Biochemist: What is the target, and where does the binder sit on it?

Structural biologist: It is a DUF4232 domain-containing protein from Streptomyces, possibly just one domain of it. The binder, a nanobody, is modelled against a set of strands and nearby loops, where small hydrophobic residues lie among polar and charged ones.

Biochemist: The target sequence is: MSSSTVRTARRRTLRIAAAALTAAAGLTLTACSGSDTGGSKAAAHLDTEAAAADNLKAAFATGEDAVPDPNASGGTTTSIVLTNKSSRTCTIGGFAGVDLRPDAGGPSWSLARSSAKHGSITLGPGDSTDFTLNLGMAKENDEGSWKPATVAVTPPNETTALTLKWPWGPLVHQDGATHPATFVNPIG

The starting nanobody is: QVQLVESGGGLVQAGDSLRLSCAASGRLSRIYGLGWFRQAPGKERERVASIDIVLDETDYADSVKGRFTISRDNAKRTLYLQMNTLKPEDTAVYYCAAKRGAKTVYWGQGTQVTVSS

Computed backbone of the complex, before any changes:
Amino acid sequence: MSSSTVRTARRRTLRIAAAALTAAAGLTLTACSGSDTGGSKAAAHLDTEAAAADNLKAAFATGEDAVPDPNASGGTTTSIVLTNKSSRTCTIGGFAGVDLRPDAGGPSWSLARSSAKHGSITLGPGDSTDFTLNLGMAKENDEGSWKPATVAVTPPNETTALTLKWPWGPLVHQDGATHPATFVNPIG
Amino acid sequence: QVQLVESGGGLVQAGDSLRLSCAASGRLSRIYGLGWFRQAPGKERERVASIDIVLDETDYADSVKGRFTISRDNAKRTLYLQMNTLKPEDTAVYYCAAKRGAKTVYWGQGTQVTVSS
Repeated sequence: MSSSTVRTARRRTLRIAAAALTAAAGLTLTACSGSDTGGSKAAAHLDTEAAAADNLKAAFATGEDAVPDPNASGGTTTSIVLTNKSSRTCTIGGFAGVDLRPDAGGPSWSLARSSAKHGSITLGPGDSTDFTLNLGMAKENDEGSWKPATVAVTPPNETTALTLKWPWGPLVHQDGATHPATFVNPIG
Repeated sequence: QVQLVESGGGLVQAGDSLRLSCAASGRLSRIYGLGWFRQAPGKERERVASIDIVLDETDYADSVKGRFTISRDNAKRTLYLQMNTLKPEDTAVYYCAAKRGAKTVYWGQGTQVTVSS
């Protein structure tokens, strides 16, 4: 007596969404960091997971105009350049998260953001944009000076940071200050 | 305010080489992409080569790969395009460009390259 009919589970082709959902959002560009506003990224989901840190590269700008002047009255700036390493056109805007980290243990300093207005920038493959940091620089060994070892740059709408070595001198340590001289400006 | 000025164009025969130069009149603040574009008669302007001056990475249109080389001299604020093994299809006005993101913010006036067969 046999009667155990095992139903073959049909393979569900998970063709979600991708396609169908948003012909209407035909203007939707993929965010450079891969965390778009949840637009229909079905076709790009596989690409989007790789989009986070793998799609962007960060570096401090170089050259004479890029070097902060520790003697400038009223502060100085440096720039961090973000490059689209993907093969796709993408958008980026708003603020990166910027965390300064010490060489040895101890807390990170999460930088405040300026109130500056921001928008969105389109990057084709290999295109770059930047954002500036205002820096309150200190002299070596001054009271209250603090020198980062590394910088963690978290692109907008991402949780994975891009880590850079800090190439400059010490800062006035103002973690938690209401109006710090060191802060992040918008991308673009 | 920056001006880009191209030079080095001219009339050559197929198989010849030319080197184009692009001089900037001032500092290119917050510009990290430089490149060469060209426009042939009756066609749209197209990218030929680009360089990311922070990462020192270059990119080329497929039609020029292996024949053209982009380079720069930071001290002279000059961008170059070495064009080898020129073909009649390379005939165009060549433009130097400075980019911010995908947008070109400075254009040169262009230099004519004519390649006769």

Numbering is sequential along each chain, with no antibody scheme. What holds the two together at the outset?

Structural biologist: In the binder's CDR1, Y32 rests against target A61, V81 and D130 and hydrogen-bonds to D130, while R27 and R30 form salt bridges to target D65 and D130, respectively. In CDR2, V54 meets target V81, L55 lies against target K57 and T83, and E57 pairs with target K85. In CDR3, K99 pairs with target D127. All structures and binding effects here are computed, and only experiments could confirm them.

Biochemist: Is S29E with L55R deleterious to binding?

Structural biologist: Yes, it is predicted to be deleterious, so the starting design remains the parent sequence. Binder S29 only grazes target D65, and L55 leans on target K57 and T83. The variant has no reliable pose, but each substitution could bring like charges together: glutamate near the aspartate, arginine near the lysine.

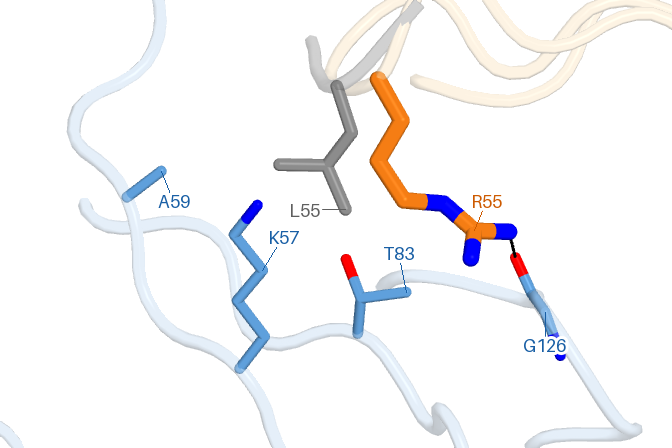
Binder L55R near target K57, A59 and T83, with the old side chain gray, the new one orange and target residues blue. Throughout, dashed lines are the polar contacts of just the one model drawn; the text counts only contacts that most of the models share.

Biochemist: Is the V54M, R100T variant a stronger binder than the parent sequence?

Structural biologist: No, it is predicted to be much weaker, and cannot be placed with confidence. Binder V54 contacts target V81, whereas R100 has no steady partner. Methionine may fit poorly where valine sits, though losing the arginine could also matter.

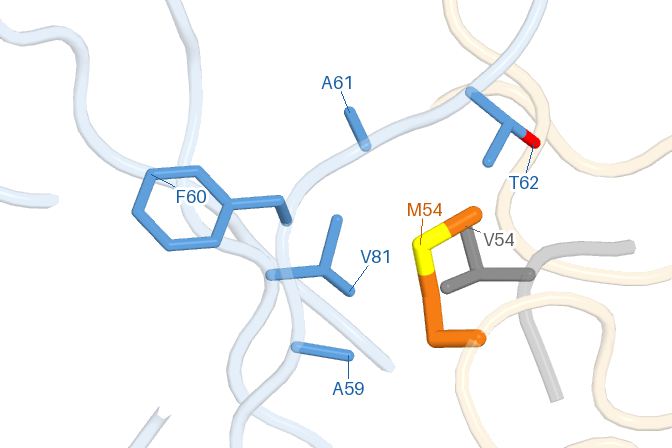
Binder V54M near target F60, A61, T62 and V81.

Biochemist: Tighter or looser binding after Y32K and G101A?

Structural biologist: Much looser, by prediction, with no dependable pose. Lysine could pair with target D130, but probably cannot replace the tyrosine ring against target A61 and V81. Binder G101 only brushes target D127 and S128, and alanine's share of the loss is unclear.

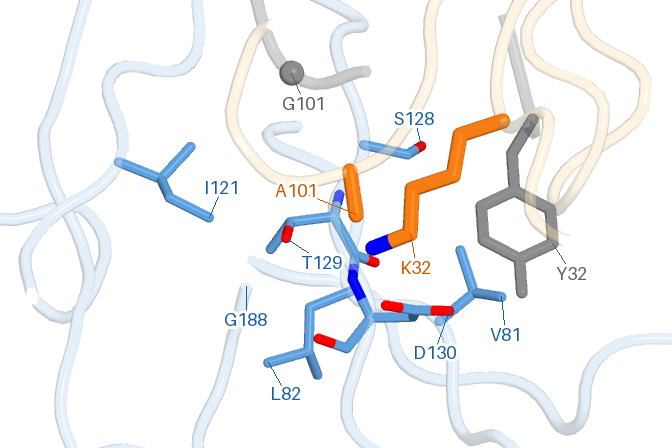
Binder Y32K and G101A, laid onto the parent's pose, near target V81, S128 and D130.

Biochemist: Does G33V with V54Q harm binding?

Structural biologist: No, the pair is predicted to be advantageous, and this variant becomes the parent sequence. Binder Q54 keeps valine's contact with target V81, adds A61, and hydrogen-bonds to the target backbone at F60 and T62. An amide seems well suited to those backbone groups. Binder position 33 has no steady contact before or after, but valine could help by restricting the loop. The pose shifts: binder A102 gains target I121 and T129, R27 loses target D65, and L55 loses target K57.

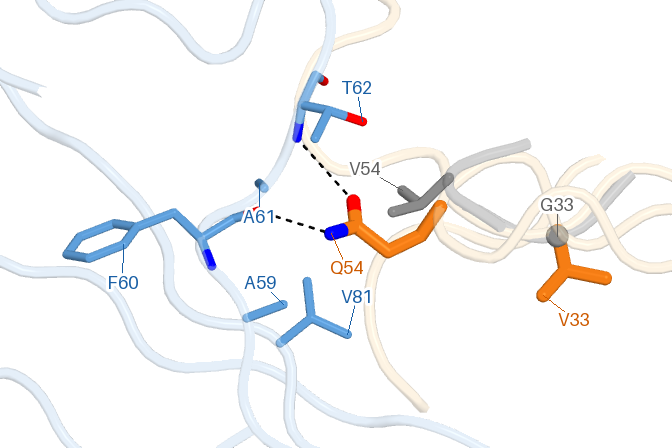
Binder V54Q and G33V, with the old binder laid onto the new pose, and target F60, A61, T62 and V81.

Biochemist: Does Y32I with G101K make a stronger binder than this new parent sequence?

Structural biologist: No, a far weaker one in the prediction, with no trustworthy placement. Isoleucine is hydrophobic, but lacks both the flat ring that meets target A61 and V81 and the hydroxyl for bonding to target D130. Binder G101 only skims target S128 and D130, and the lysine's effect cannot be separated out.

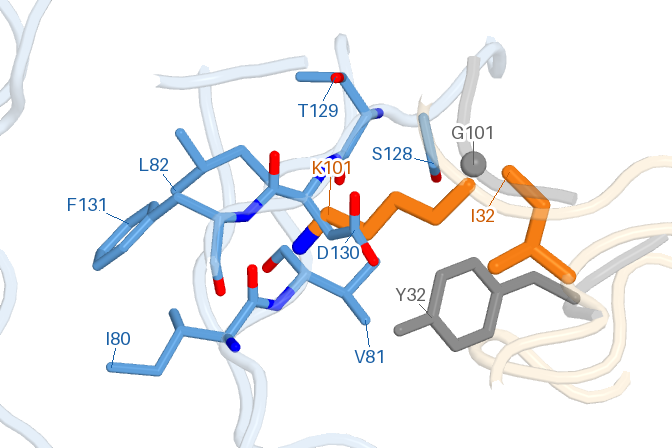
Binder Y32I and G101K, laid onto the parent's pose, near target V81, S128, T129 and D130.

Biochemist: Is binding tighter or looser with L28E and Y32G?

Structural biologist: It is expected to be far looser, and no convincing pose emerges. Glycine removes the whole side chain that contacts target A61, V81 and D130. Binder L28 lies just within reach of target D65, so glutamate there may add repulsion.

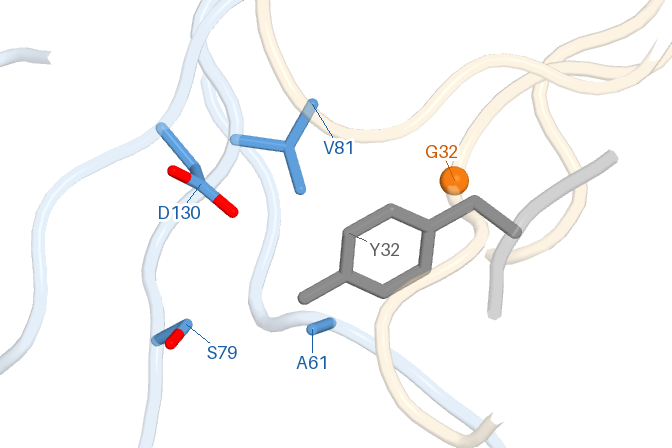
Binder Y32G near target A61, S79, V81 and D130.

Biochemist: Are D52N and G101R deleterious together?

Structural biologist: No, they are predicted to be highly advantageous, and both enter the parent sequence. Binder D52 scarcely reaches target S128, whereas N52 hydrogen-bonds to it and to the backbone of target G126. Asparagine keeps the shape but trades negative charge for a hydrogen-bond donor. Where glycine makes only glancing contact, binder R101 lies along target D130, bonds through its own backbone to target T129, and hydrogen-bonds to the backbone of target G188.

Both substitutions plausibly suit an acidic stretch, so neither takes sole credit. As the pose shifts, binder Y32 trades target A61 for S128, L55 settles against target K57 and T83, and A102 leaves target I121 and T129.

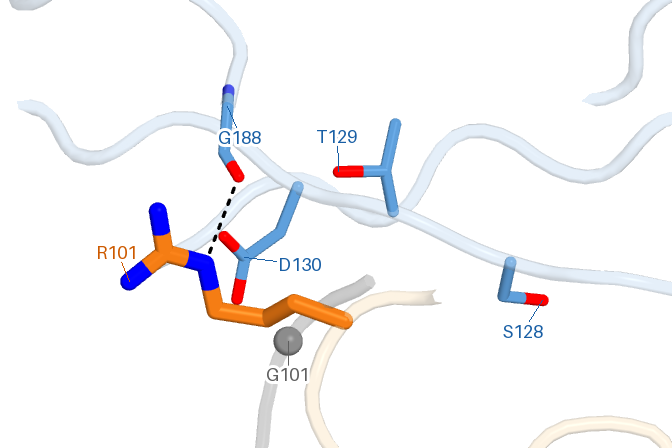
Binder G101R near target S128, T129, D130 and G188.

Biochemist: Is the S29G, V33I variant stronger than that parent sequence?

Structural biologist: No, its computed binding is much weaker, and its pose is uncertain. Binder S29 now rests on target D65, while V33 lightly touches target G126, D127 and S128. Glycine may loosen CDR1 and isoleucine may crowd that strand, but such modest contacts do not readily explain so large a loss.

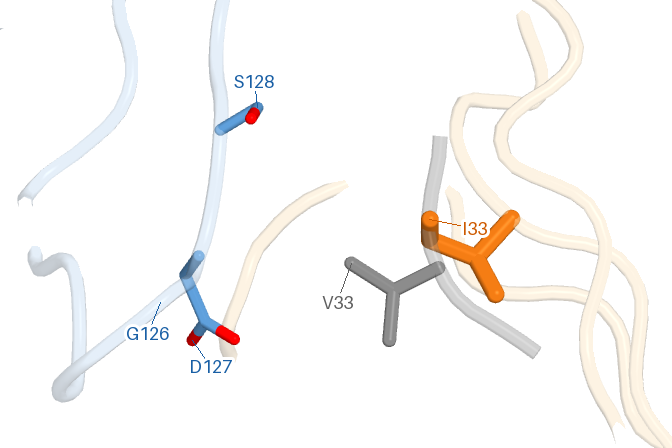
Binder V33I near target G126, D127 and S128.

Biochemist: Tighter or looser after Q54Y and K103F?

Structural biologist: Much looser, as modelled, without a credible pose. In the parent sequence, binder Q54 bonds to the backbone of target F60 and contacts V81, and binder K103 lies against target I121. A rigid tyrosine probably cannot reproduce the amide's geometry. Phenylalanine might seem a good partner for isoleucine, but it is broader and less flexible than lysine.

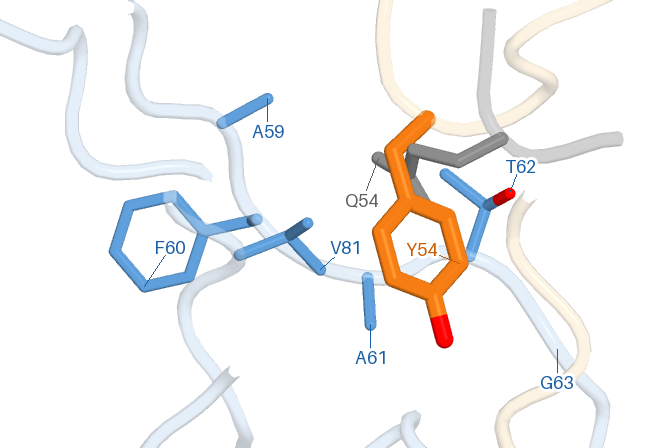
Binder Q54Y near target F60, A61, T62 and V81.

Biochemist: Is R30S with R101Y deleterious?

Structural biologist: Yes, severely so in the prediction, which yields no reliable complex. Both binder arginines engage target D130, R30 through a salt bridge and R101 through packing, and R101 also bonds to target T129 and G188. Removing two positive charges around that aspartate may be too costly.

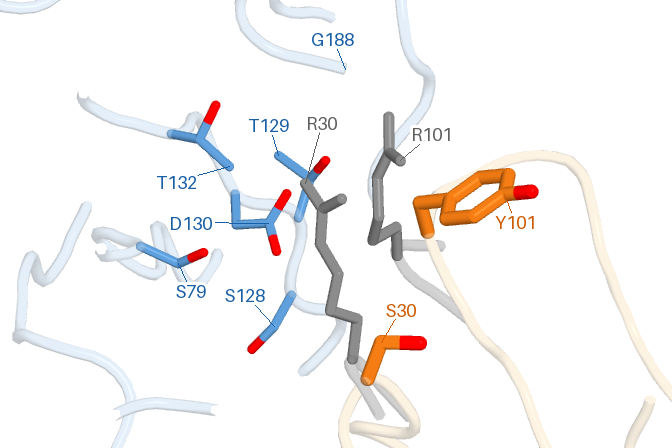
Binder R101Y and R30S, laid onto the parent's pose, near target T129, D130 and G188.

Biochemist: Does the Y32L, R101L variant bind more strongly than the parent sequence?

Structural biologist: No, it is expected to bind far more weakly, and its placement is unresolved. Binder Y32 contacts target V81, S128 and D130, and R101 contacts target T129, D130 and G188. Leucine side chains make no hydrogen bonds, so they probably serve this largely polar patch poorly.

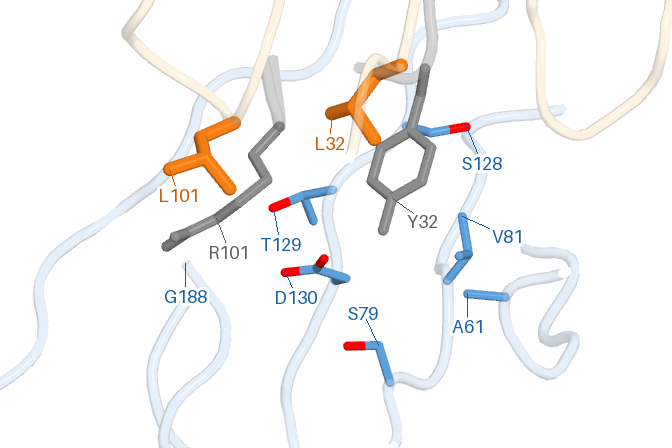
Binder Y32L and R101L, laid onto the parent's pose, near target V81, S128, D130 and G188.

Biochemist: Do S29H and L55F tighten or loosen binding?

Structural biologist: Neither, really: predicted binding is about the same, so the parent sequence stays. Binder H29 keeps serine's contact with target D65 and adds a bond to the backbone of target E64. Binder F55 covers target K57 and T83 as leucine does, plus A59. Binder L28 and R77 also pick up target E64, while binder E57 switches its salt bridge from target K85 to target K57. Extra contacts need not mean a net gain.

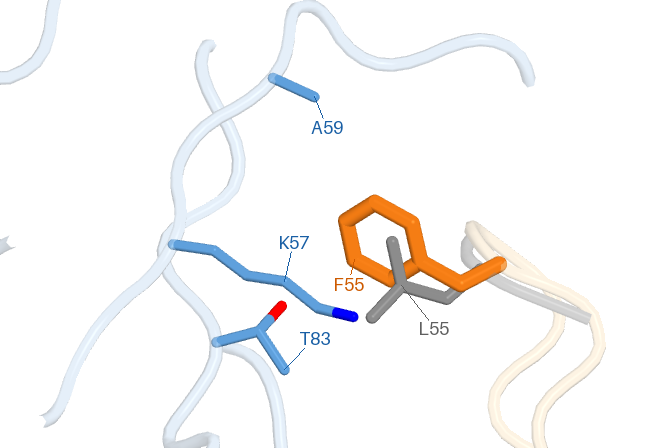
Binder L55F, with the old binder laid onto the new pose, near target K57, A59 and T83.

Biochemist: Is Y32R with E57W harmful to binding?

Structural biologist: Yes, it is predicted to be strongly deleterious. In a shifted pose, binder R32 retains tyrosine's packing partners and replaces its hydrogen bond with salt bridges to target D65 and D130. Binder W57 lies against target K57, T83 and K85, giving up glutamate's salt bridge to K85. The contacts alone do not explain the drop, though burying arginine's charge or losing that bridge could contribute.

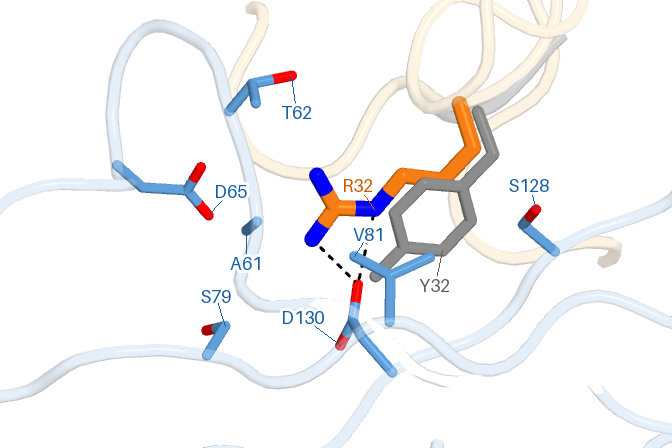
Binder Y32R, with the old binder laid onto the new pose, near target D65, V81, S128 and D130.

Biochemist: Is the L55N, K103F variant a stronger binder than the parent sequence?

Structural biologist: No, far weaker by prediction, with no settled pose. Asparagine probably loses leucine's nonpolar contact with target T83 and the stem of target K57. Binder K103, beside target I121, again becomes phenylalanine. That makes K103F suspect, but neither variant isolates it.

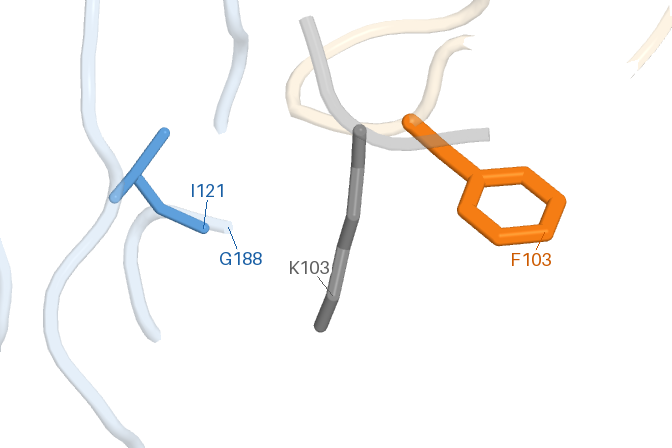
Binder K103F, laid onto the parent's pose, near target I121 and G188.

Biochemist: Tighter or looser binding after R30G and L34M?

Structural biologist: Tighter, as computed, and both join the parent sequence. Binder R30's salt bridge to target D130 gives way to a faint glycine contact, and position 34 has no steady target contact either way. The pose shifts: binder Y32 gains target T129, framework R77 pairs with target E64, and R101 loses its hydrogen bond to target G188. The benefit may be indirect, through a rearranged CDR1, and either substitution could be responsible.

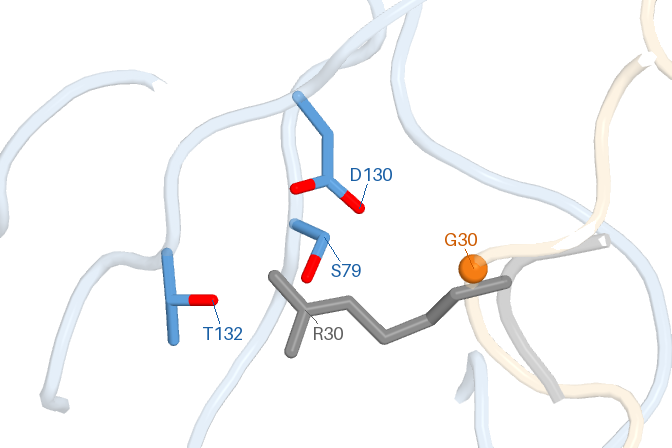
Binder R30G near target S79, D130 and T132.

Biochemist: Which design comes out best overall?

Structural biologist: The one carrying R30G, G33V, L34M, D52N, V54Q and G101R. It is predicted to bind far better than the start, with a confidently modelled interface.

Its sequence is: QVQLVESGGGLVQAGDSLRLSCAASGRLSGIYVMGWFRQAPGKERERVASINIQLDETDYADSVKGRFTISRDNAKRTLYLQMNTLKPEDTAVYYCAAKRRAKTVYWGQGTQVTVSS

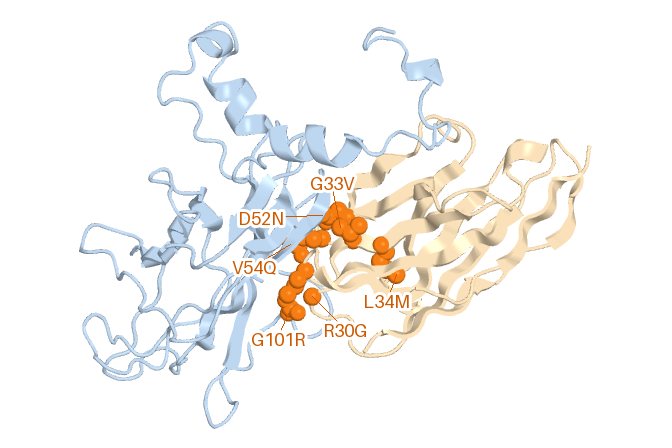
The whole final complex, with the target pale blue, the binder pale orange and side chains that differ from the start as orange spheres.

Biochemist: So what does this target want from a binder?

Structural biologist: The predictions favor tyrosine at binder position 32, spanning target V81 and the S128 to D130 stretch, and arginine at 101, which ends up salt-bridged to target D130. They favor amides at binder 52 and 54, reaching the target backbone at G126 and at F60 and T62, and a hydrophobic leucine or phenylalanine at binder 55. Binder A102 pairs backbone to backbone with target S128, while L28 and K103 rest on target E64 and I121. Complementary charges surround these: binder E44, E57, R77 and K99 meet target R10, K85, E64 and D127, respectively. The salt bridge from binder position 30 appears dispensable.

The predictions disfavor variants that replace binder Y32, swap R101 for tyrosine or leucine, or put methionine or tyrosine at 54, arginine or asparagine at 55, or phenylalanine at 103. Because the substitutions come in pairs, each single-position preference remains an inference.